# Tuning a nanobody against a 4-fold beta flower domain-containing protein

Target, a 4-fold beta flower domain-containing protein from Bacteroidota: MKLCLTLMMMFAFSITEAQEISLFNTNGKAVAYIDTVDKDLTIYLWSGKPVAFISGEDVYGFNGKHLGWYAKGIVRDHKGDQVGVTKKATNMYTEYEPYKSSKQYKPYKGHKEYAPYKPYWSTSWSDTDLKIFLLQGTND

Starting nanobody (both chains are numbered sequentially): QVQLVESGGGLVQVGGSLRLSCVVSGSTFGSYGVGWYRQAPGKRREMVADILGSRSIHYAGSVKGRFTISRDNAKKTSYLQMNNVKPEDTGVYYCRLISEDTYWGQGTQVTVSS

This is the structural model for those sequences.
């Protein structure tokens, strides 16, 4: 009975870590995360605010605005510059991740914009911080 | 309490110029993006311009080359310079802080007449 509970806890921890992928800004700060269990692949700020969702490689705000792309662990703006990275996609130092706040209620999705053609990916960082980049997709 | 107050709206002739201001109180201002939006009668509010970083300035296609967004962080103010205005620029203009909480001004009316 105790062994079964321990195994369940171990599996739960494994699933929980795989379920939320942290996104870091240019300074190595955890700003947001992808909820991979959510069918929308919702992106939340560390505060728990839902700000974007992923459809294929396209990143949309809940207002329907096309924000950029997520591919190979990198969030990119419309210039193809990096705006956010997963830990596996970067060699930079990443800061200690604080506890996440509880997820807030997801809004309904707005009408999606037509996705533009992808630019060439650059090795440069956007001068827009990841938090501000994601927030342009919110109306409220 | 964060407050945004737009000003500078009014009546302007086609081809004329107008400068809108958005004064922000109750925030750090400099750590947020700023956007200008407009709403024509019977239409949805739409983005006109935003300034997300020192080199991250964007314009709607309909205003590019005619409007200029800027900000003065010391005065906690954003400006929208509207040049060569057209009848389709008529509407209520709103400023927005691009931040986790939703902050909009009450809007300022711009009316372009012939």
């Amino acid at each position: 009975m105790k062994l079964c509970l321990t195994l369940m806890m171990m599996f739960a921890f494994s699933i929980t870590e795989a379920q939320e992928i942290s996104l870091f800004n240019t300074n190595g700060k955890a700003v947001a995360y992808i909820d991979t269990v959510d069918k929308d692949l919702t992106i939340y700020l560390w505060s728990g605010k839902p700000v974007a969702f992923i459809s294929g490689e396209d990143v949309y705000g809940f207002n329907g605005k096309h924000l950029g792309w997520y591919a190979k662990g990198i969030v990119r703006d419309h210039k193809g510059d990096q705006v956010g990275v997963t830990k596996k996609a970067t060699n930079m130092y990443t800061e200690y991740e604080p506890y996440k706040s509880s997820k807030q209620y997801k809004p309904y999705k707005g009408h999606k914009e037509y996705a533009p053609y992808k630019p060439y990916w650059s090795t440069s960082w956007s001068d827009t911080d990841l938090k501000i980049f994601l927030l342009q997709g919110t109306n409220d | 309490q964060v407050q945004l107050v737009e000003s500078g709206g009014g009546l302007v002739q086609v081809g004329g110029s107008l400068r809108l201001s958005c004064v922000v109180s109750g925030s750090t201002f400099g750590s947020y993006g700023v956007g200008w939006y407009r709403q024509a009668p019977g239409k949805r509010r739409e983005m006109v311009a935003d300034i997300l970083g020192s080199r991250s300035i964007h314009y709607a296609g309909s205003v590019k080359g005619r409007f200029t967004i800027s900000r003065d962080n010391a005065k906690k103010t954003s400006y929208l310079q509207m040049n060569n205005v057209k009848p389709e620029d008529t509407g209520v203009y709103y400023c927005r802080l691009i931040s986790e909480d939703t902050y909009w001004g009450q809007g300022t009316q711009v009316t372009v007449s012939s």

All structures and binding changes here are computed predictions, not laboratory measurements.

## Round 1

Problem: Would the binder mutations Asp50Gly and Glu100Asp be expected to raise or lower binding?

Solution: Lower it sharply, most likely. In CDR3, Glu100 forms a salt bridge with target Lys131, hydrogen-bonds to Ser47 and rests against Leu45, while Asp50 in CDR2 only grazes the target. The variant has no reliable pose. The shorter aspartate may not reach those partners, though either mutation could be responsible.

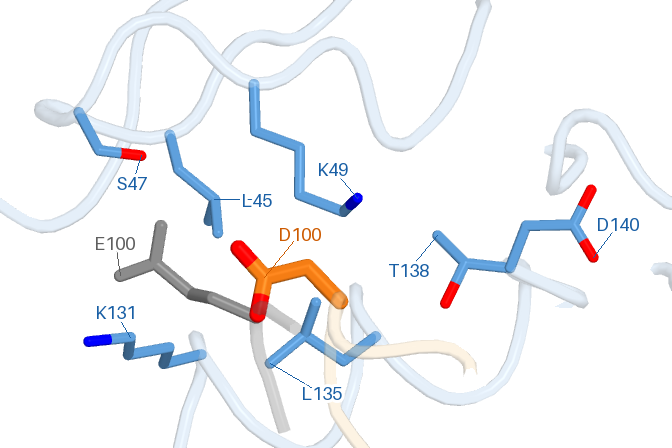
Glu100Asp overlaid on the earlier pose, with the old side chain gray, the new one orange, and target residues including Leu45, Ser47 and Lys131 blue. Dashes in these pictures mark polar contacts in a single prediction; the description keeps to bonds found in a majority of the models.

## Round 2

Problem: Do Leu52His and Ser54His hurt binding?

Solution: Yes, predicted binding suffers badly. In CDR2, Leu52 nestles against target Thr128 and Ile132, and Ser54 brushes Asp127. With both histidines, no convincing complex emerges. A polar ring may suit the leucine's largely nonpolar site poorly, but the two effects cannot be separated.

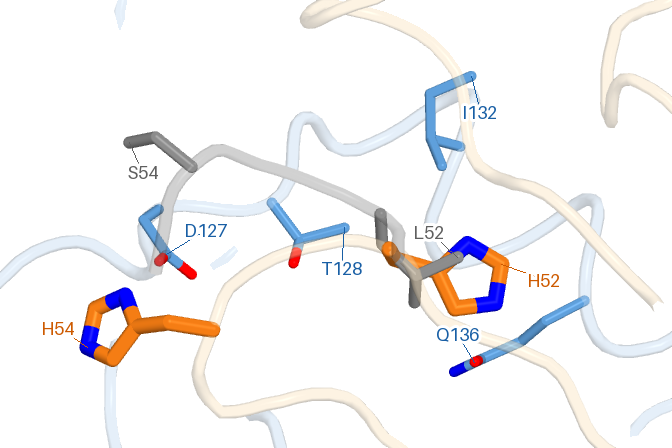
Leu52His and Ser54His beside target Asp127, Thr128, Ile132 and Gln136.

## Round 3

Problem: True or false: Ser31Lys and Thr102Ala make the nanobody a weaker binder.

Solution: False, it is predicted to bind more strongly and becomes the current lead. Binder position 31 in CDR1 still grazes target Ile132, and position 102 in CDR3 still lies against target Asp140. Framework Trp104 gains a hydrogen bond to the Asp140 backbone. The smaller alanine may make room for it, although neither mutation is tested alone.

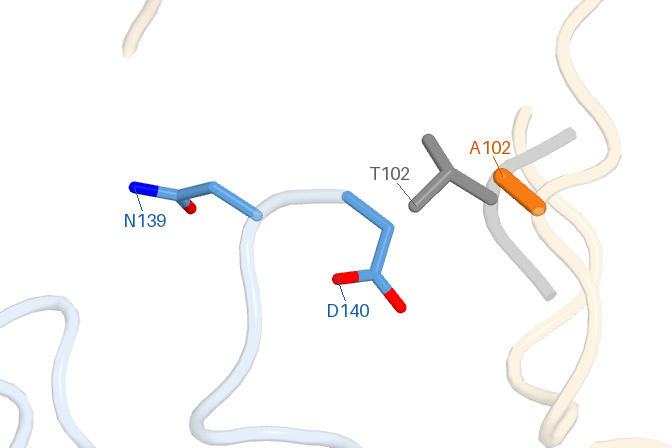
Thr102Ala beside target Asn139 and Asp140.

## Round 4

Problem: Would you expect Arg55Glu, His58Tyr and Ala102Arg to help the binder engage the target?

Solution: No, they should hinder it severely. In CDR2, the Arg55 backbone hydrogen-bonds to target Lys79 and Asp127, while His58 has no steady partner. The variant cannot be placed with confidence. Glutamate might repel target Asp127, or arginine might crowd the spot where Ala102 meets target Asp140.

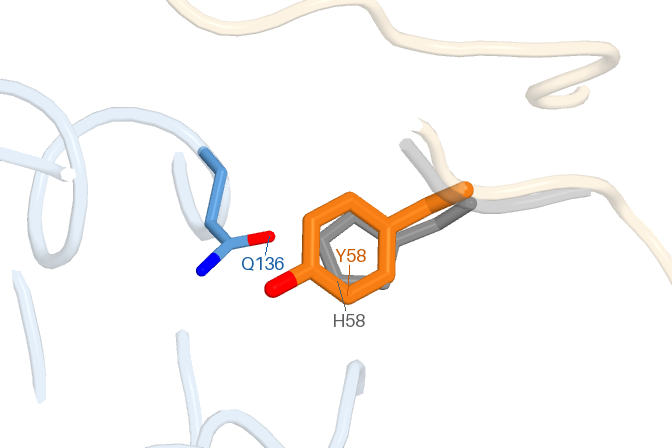
His58Tyr overlaid on the earlier pose, near target Gln136.

## Round 5

Problem: Should Leu52Asp go forward in affinity maturation?

Solution: No, it greatly undermines predicted binding. The lead's Leu52 sits against target Thr128, Ile132 and Gln136, the last two on a helix, and this mutation alone leaves no dependable pose. Aspartate probably sacrifices hydrophobic contact and puts a charge where shedding water is costly.

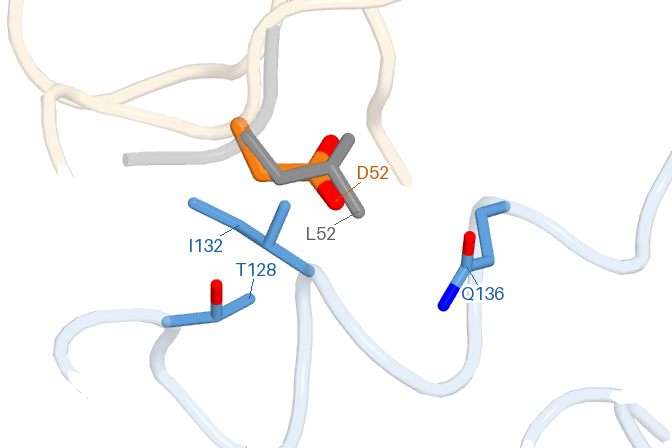
Leu52Asp overlaid on the earlier pose, with target Thr128, Ile132 and Gln136.

## Round 6

Problem: Does a variant with Gly33Arg and Arg96Lys retain, exceed or fall short of the current lead's binding?

Solution: It falls far short in the prediction. Originally, Gly33 in CDR1 skims target Ile132, and Arg96 in CDR3 hydrogen-bonds to target Leu135 and Thr138. The variant docks differently: Arg33 meets target Thr26, Asn27 and Trp125, while Lys96 pairs with target Asp127. Added bulk at 33 or the loss of arginine's branched bonding group at 96 could explain the move.

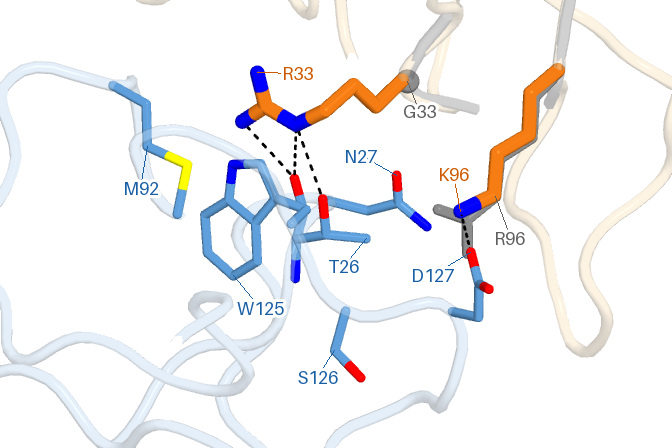
Arg96Lys and Gly33Arg, with the old binder overlaid on the variant's pose, near target Thr26, Asn27, Trp125 and Asp127.

## Round 7

Problem: Would Ser54Asn be expected to raise or lower binding?

Solution: Lower it, most likely, and by a lot. In the current lead, Ser54 hydrogen-bonds to target Asp127 through both backbone and side chain. Asparagine is also polar, yet yields no trustworthy pose, perhaps because its amide fits poorly or it favors another CDR2 shape.

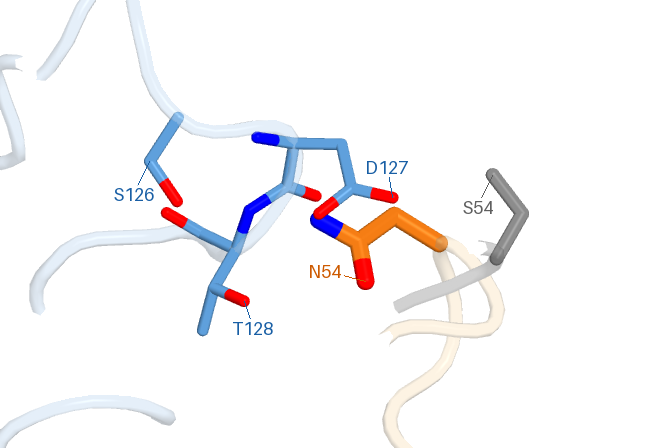
Ser54Asn overlaid on the earlier pose, with target Ser126, Asp127 and Thr128.

## Round 8

Problem: Does Ser54Pro hurt binding?

Solution: No, it is predicted to help, and the variant becomes the current lead. Proline gives up serine's hydrogen bonds and leans against target Asp127, which gains a salt bridge to binder Arg55. Since proline restricts the backbone, its advantage over serine and asparagine suggests that loop shape matters more here than polarity.

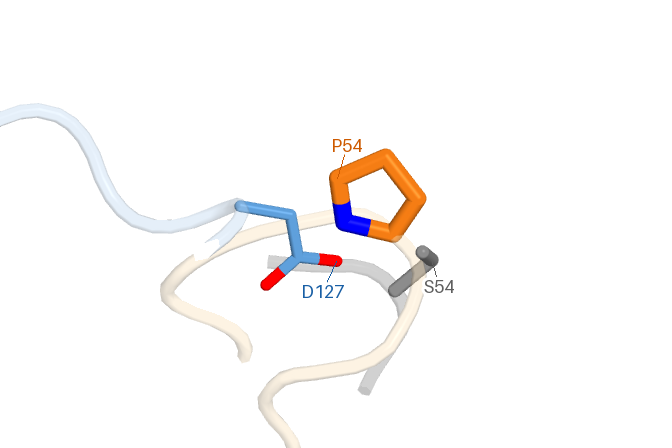
Ser54Pro beside target Asp127.

## Round 9

Problem: True or false: Arg96Ser makes the nanobody a weaker binder.

Solution: True, modelled binding becomes much weaker. Binder Arg96 hydrogen-bonds to the backbones of target Leu135 and Thr138, and to the Thr138 side chain. With serine, no clear binding mode remains. It is probably too short to replace arginine's several hydrogen-bond donors.

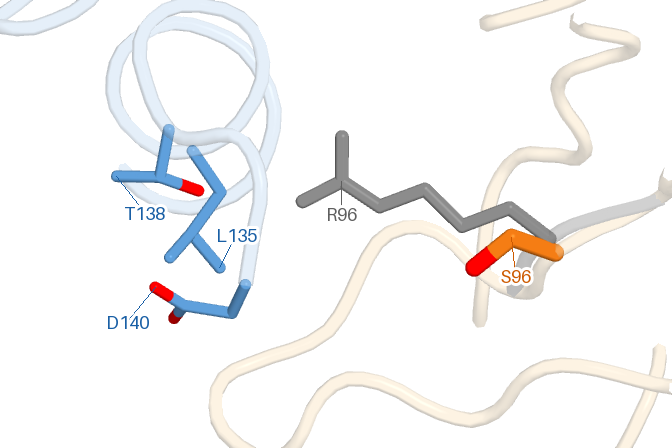
Arg96Ser overlaid on the earlier pose, with target Leu135, Thr138 and Asp140.

## Round 10

Problem: Would you expect Gly33Ala and Val34Ile to help engagement?

Solution: No, predicted engagement seems unaffected, so neither is kept. In CDR1, Ala33 settles against target Ile132, which glycine only skims, while position 34 still lacks a steady contact. Binder Arg55 loses its salt bridge to target Asp127, possibly offsetting the added packing.

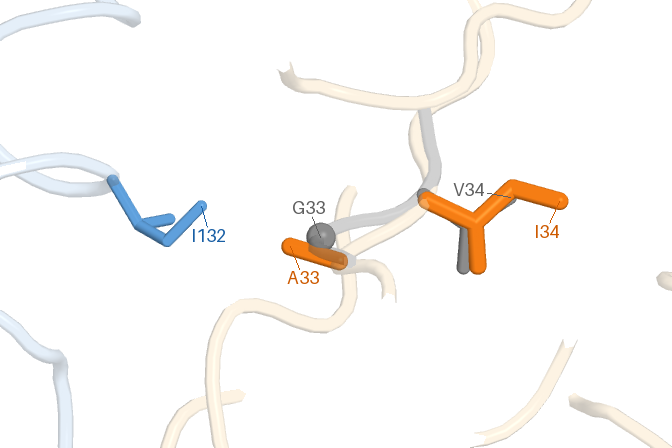
Gly33Ala and Val34Ile near target Ile132.

## Round 11

Problem: Should Ile98Trp go forward in affinity maturation?

Solution: No, computed binding drops steeply. Ile98 in CDR3 rests on target Leu135, and tryptophan reaches Gln136 as well. However, binder Leu52, Pro54 and Arg55 lose contacts with target Thr128, Asp127 and Lys79, respectively, although binder Ser56 gains packing against Asp127. The large ring may lever CDR2 out of position.

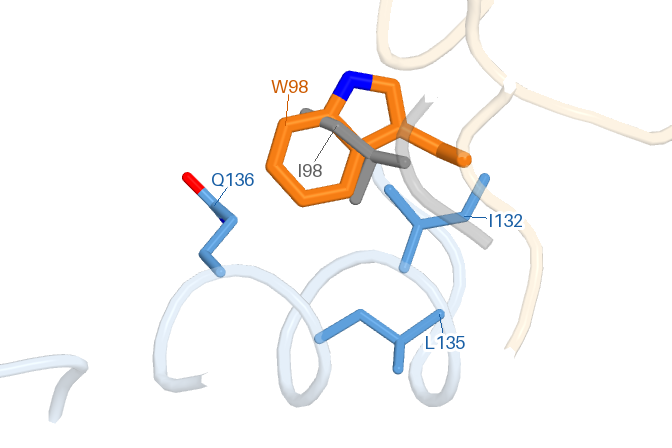
Ile98Trp beside target Ile132, Leu135 and Gln136.

## Round 12

Problem: Does the Asp50Asn variant retain, exceed or fall short of the current lead's binding?

Solution: It is predicted to retain it, and the lead stays unchanged. Binder Asp50 makes only glancing contact with target Lys65, whereas asparagine hydrogen-bonds to target Gln136. One modest polar interaction seems to replace another.

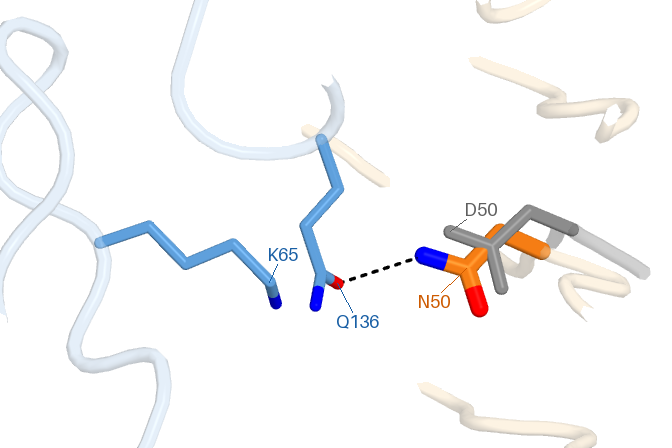
Asp50Asn with target Lys65 and Gln136.

## Round 13

Problem: Would Tyr32Ser, Gly53Ser and His58Tyr be expected to raise or lower binding?

Solution: Raise it, most likely, and all three enter the current lead. In CDR2, Ser53 packs against and hydrogen-bonds to target Asp127 and Thr128, which glycine hardly reaches, though binder Pro54 loses its Asp127 contact. Position 32 in CDR1 still grazes target Ile132, and Tyr58 now brushes target Asp77 and His78. The new hydroxyl at 53 is a plausible cause, but no variant isolates it.

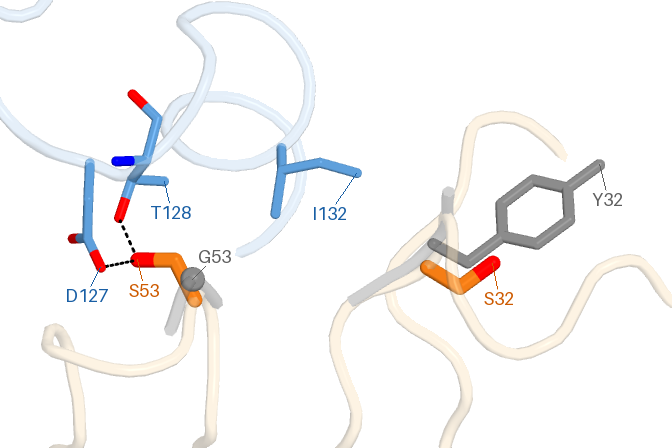
Gly53Ser and Tyr32Ser with target Asp127, Thr128 and Ile132.

## Round 14

Problem: Do Gly33Arg, Leu52Phe and Arg96Ser hurt binding?

Solution: Yes, the predicted damage is severe, and no credible pose remains. Arg96Ser, already harmful alone, removes the side chain that now bonds to target Leu135, Gln136 and Thr138. Larger residues at binder positions 33 and 52 may also crowd target Ile132, but their share is unknown.

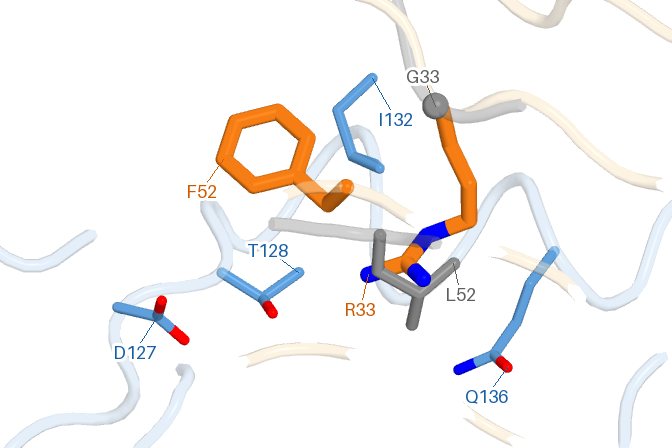
Leu52Phe and Gly33Arg overlaid on the earlier pose, with target Thr128, Ile132 and Gln136.

## Round 15

Problem: True or false: Asp50Glu, Ser53Thr and Ser99Leu weaken binding.

Solution: True, it is predicted to be far weaker. Glu50 keeps the salt bridge that Asp50 now makes with target Lys65, and position 99 in CDR3 still skims target Leu135. Thr53 touches target Asp127 and Thr128 without serine's hydrogen bonds. Binder Arg55 and Ser56 also lose hydrogen bonds to Asp127, and Leu52 leaves target Ile132. Threonine's extra methyl may displace CDR2, though the other mutations could contribute.

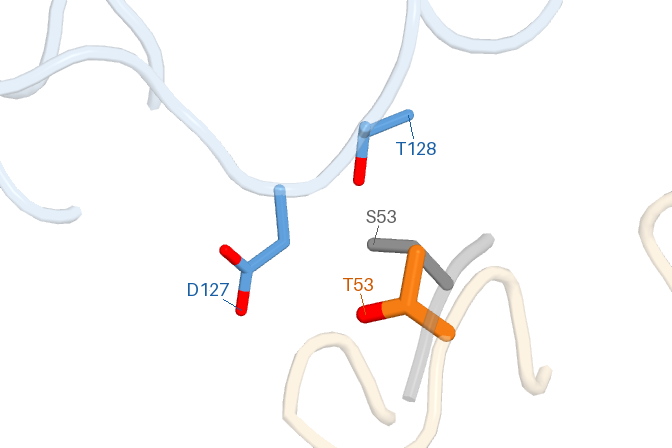
Ser53Thr beside target Asp127 and Thr128.

## Round 16

Problem: Would you expect Gly33Asp and Glu100Ala to help engagement?

Solution: No, they should hinder it greatly, and the variant's placement is uncertain. Alanine cannot reproduce Glu100's salt bridge to target Lys131 or hydrogen bond to Ser47, while Asp33 would bring charge near hydrophobic target Ile132. Either could account for the loss.

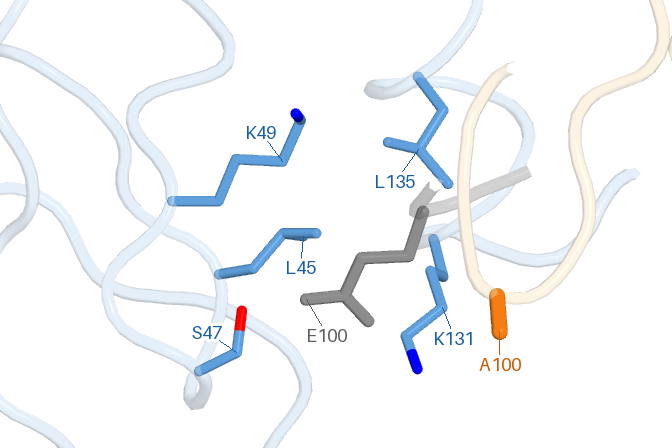
Glu100Ala overlaid on the earlier pose, with target Leu45, Ser47 and Lys131.

## What the target wants from a binder

The best design comes from round 13 and is predicted to bind far better than the start, with a confidently modelled interface. It carries Ser31Lys, Tyr32Ser, Gly53Ser, Ser54Pro, His58Tyr and Thr102Ala.

Final sequence: QVQLVESGGGLVQVGGSLRLSCVVSGSTFGKSGVGWYRQAPGKRREMVADILSPRSIYYAGSVKGRFTISRDNAKKTSYLQMNNVKPEDTGVYYCRLISEDAYWGQGTQVTVSS

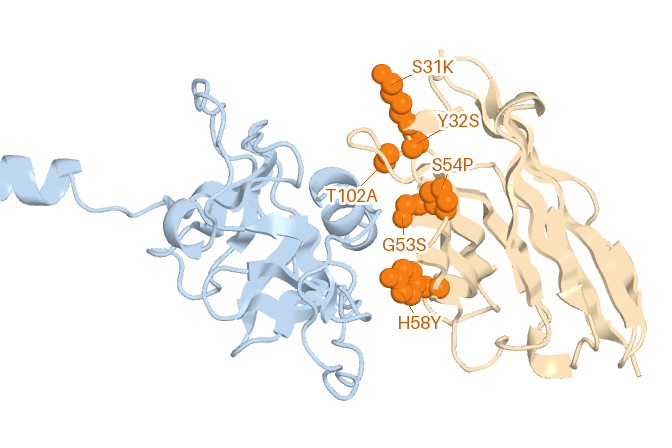
The final complex, with the target pale blue, the binder pale orange and the mutated side chains as orange spheres.

In CDR2, the predictions favor hydrophobic Leu52 against target Thr128, Ile132 and Gln136, with small hydroxyl side chains at 53 and 56 bonding to target Asp127 and Thr128. Proline is preferred at 54, beside Arg55 and its backbone hydrogen bonds. Asp50 pairs with target Lys65, though an earlier lead tolerates asparagine there.

In CDR3, they favor a long hydrogen-bond donor, Arg96, for the target backbone at Leu135, Gln136 and Thr138. They also favor moderately sized, hydrophobic Ile98 on target Leu135 and acidic Glu100 reaching target Lys131 and Ser47. Small Ala102 and framework Trp104 meet target Asp140.

The predictions argue directly against aspartate at binder position 52, asparagine at 54, serine at 96 and tryptophan at 98. Less certainly, because these mutations come in combinations, they discourage charge at 33, branching at 53, an acid at 55, shortening at 100 and bulk at 102.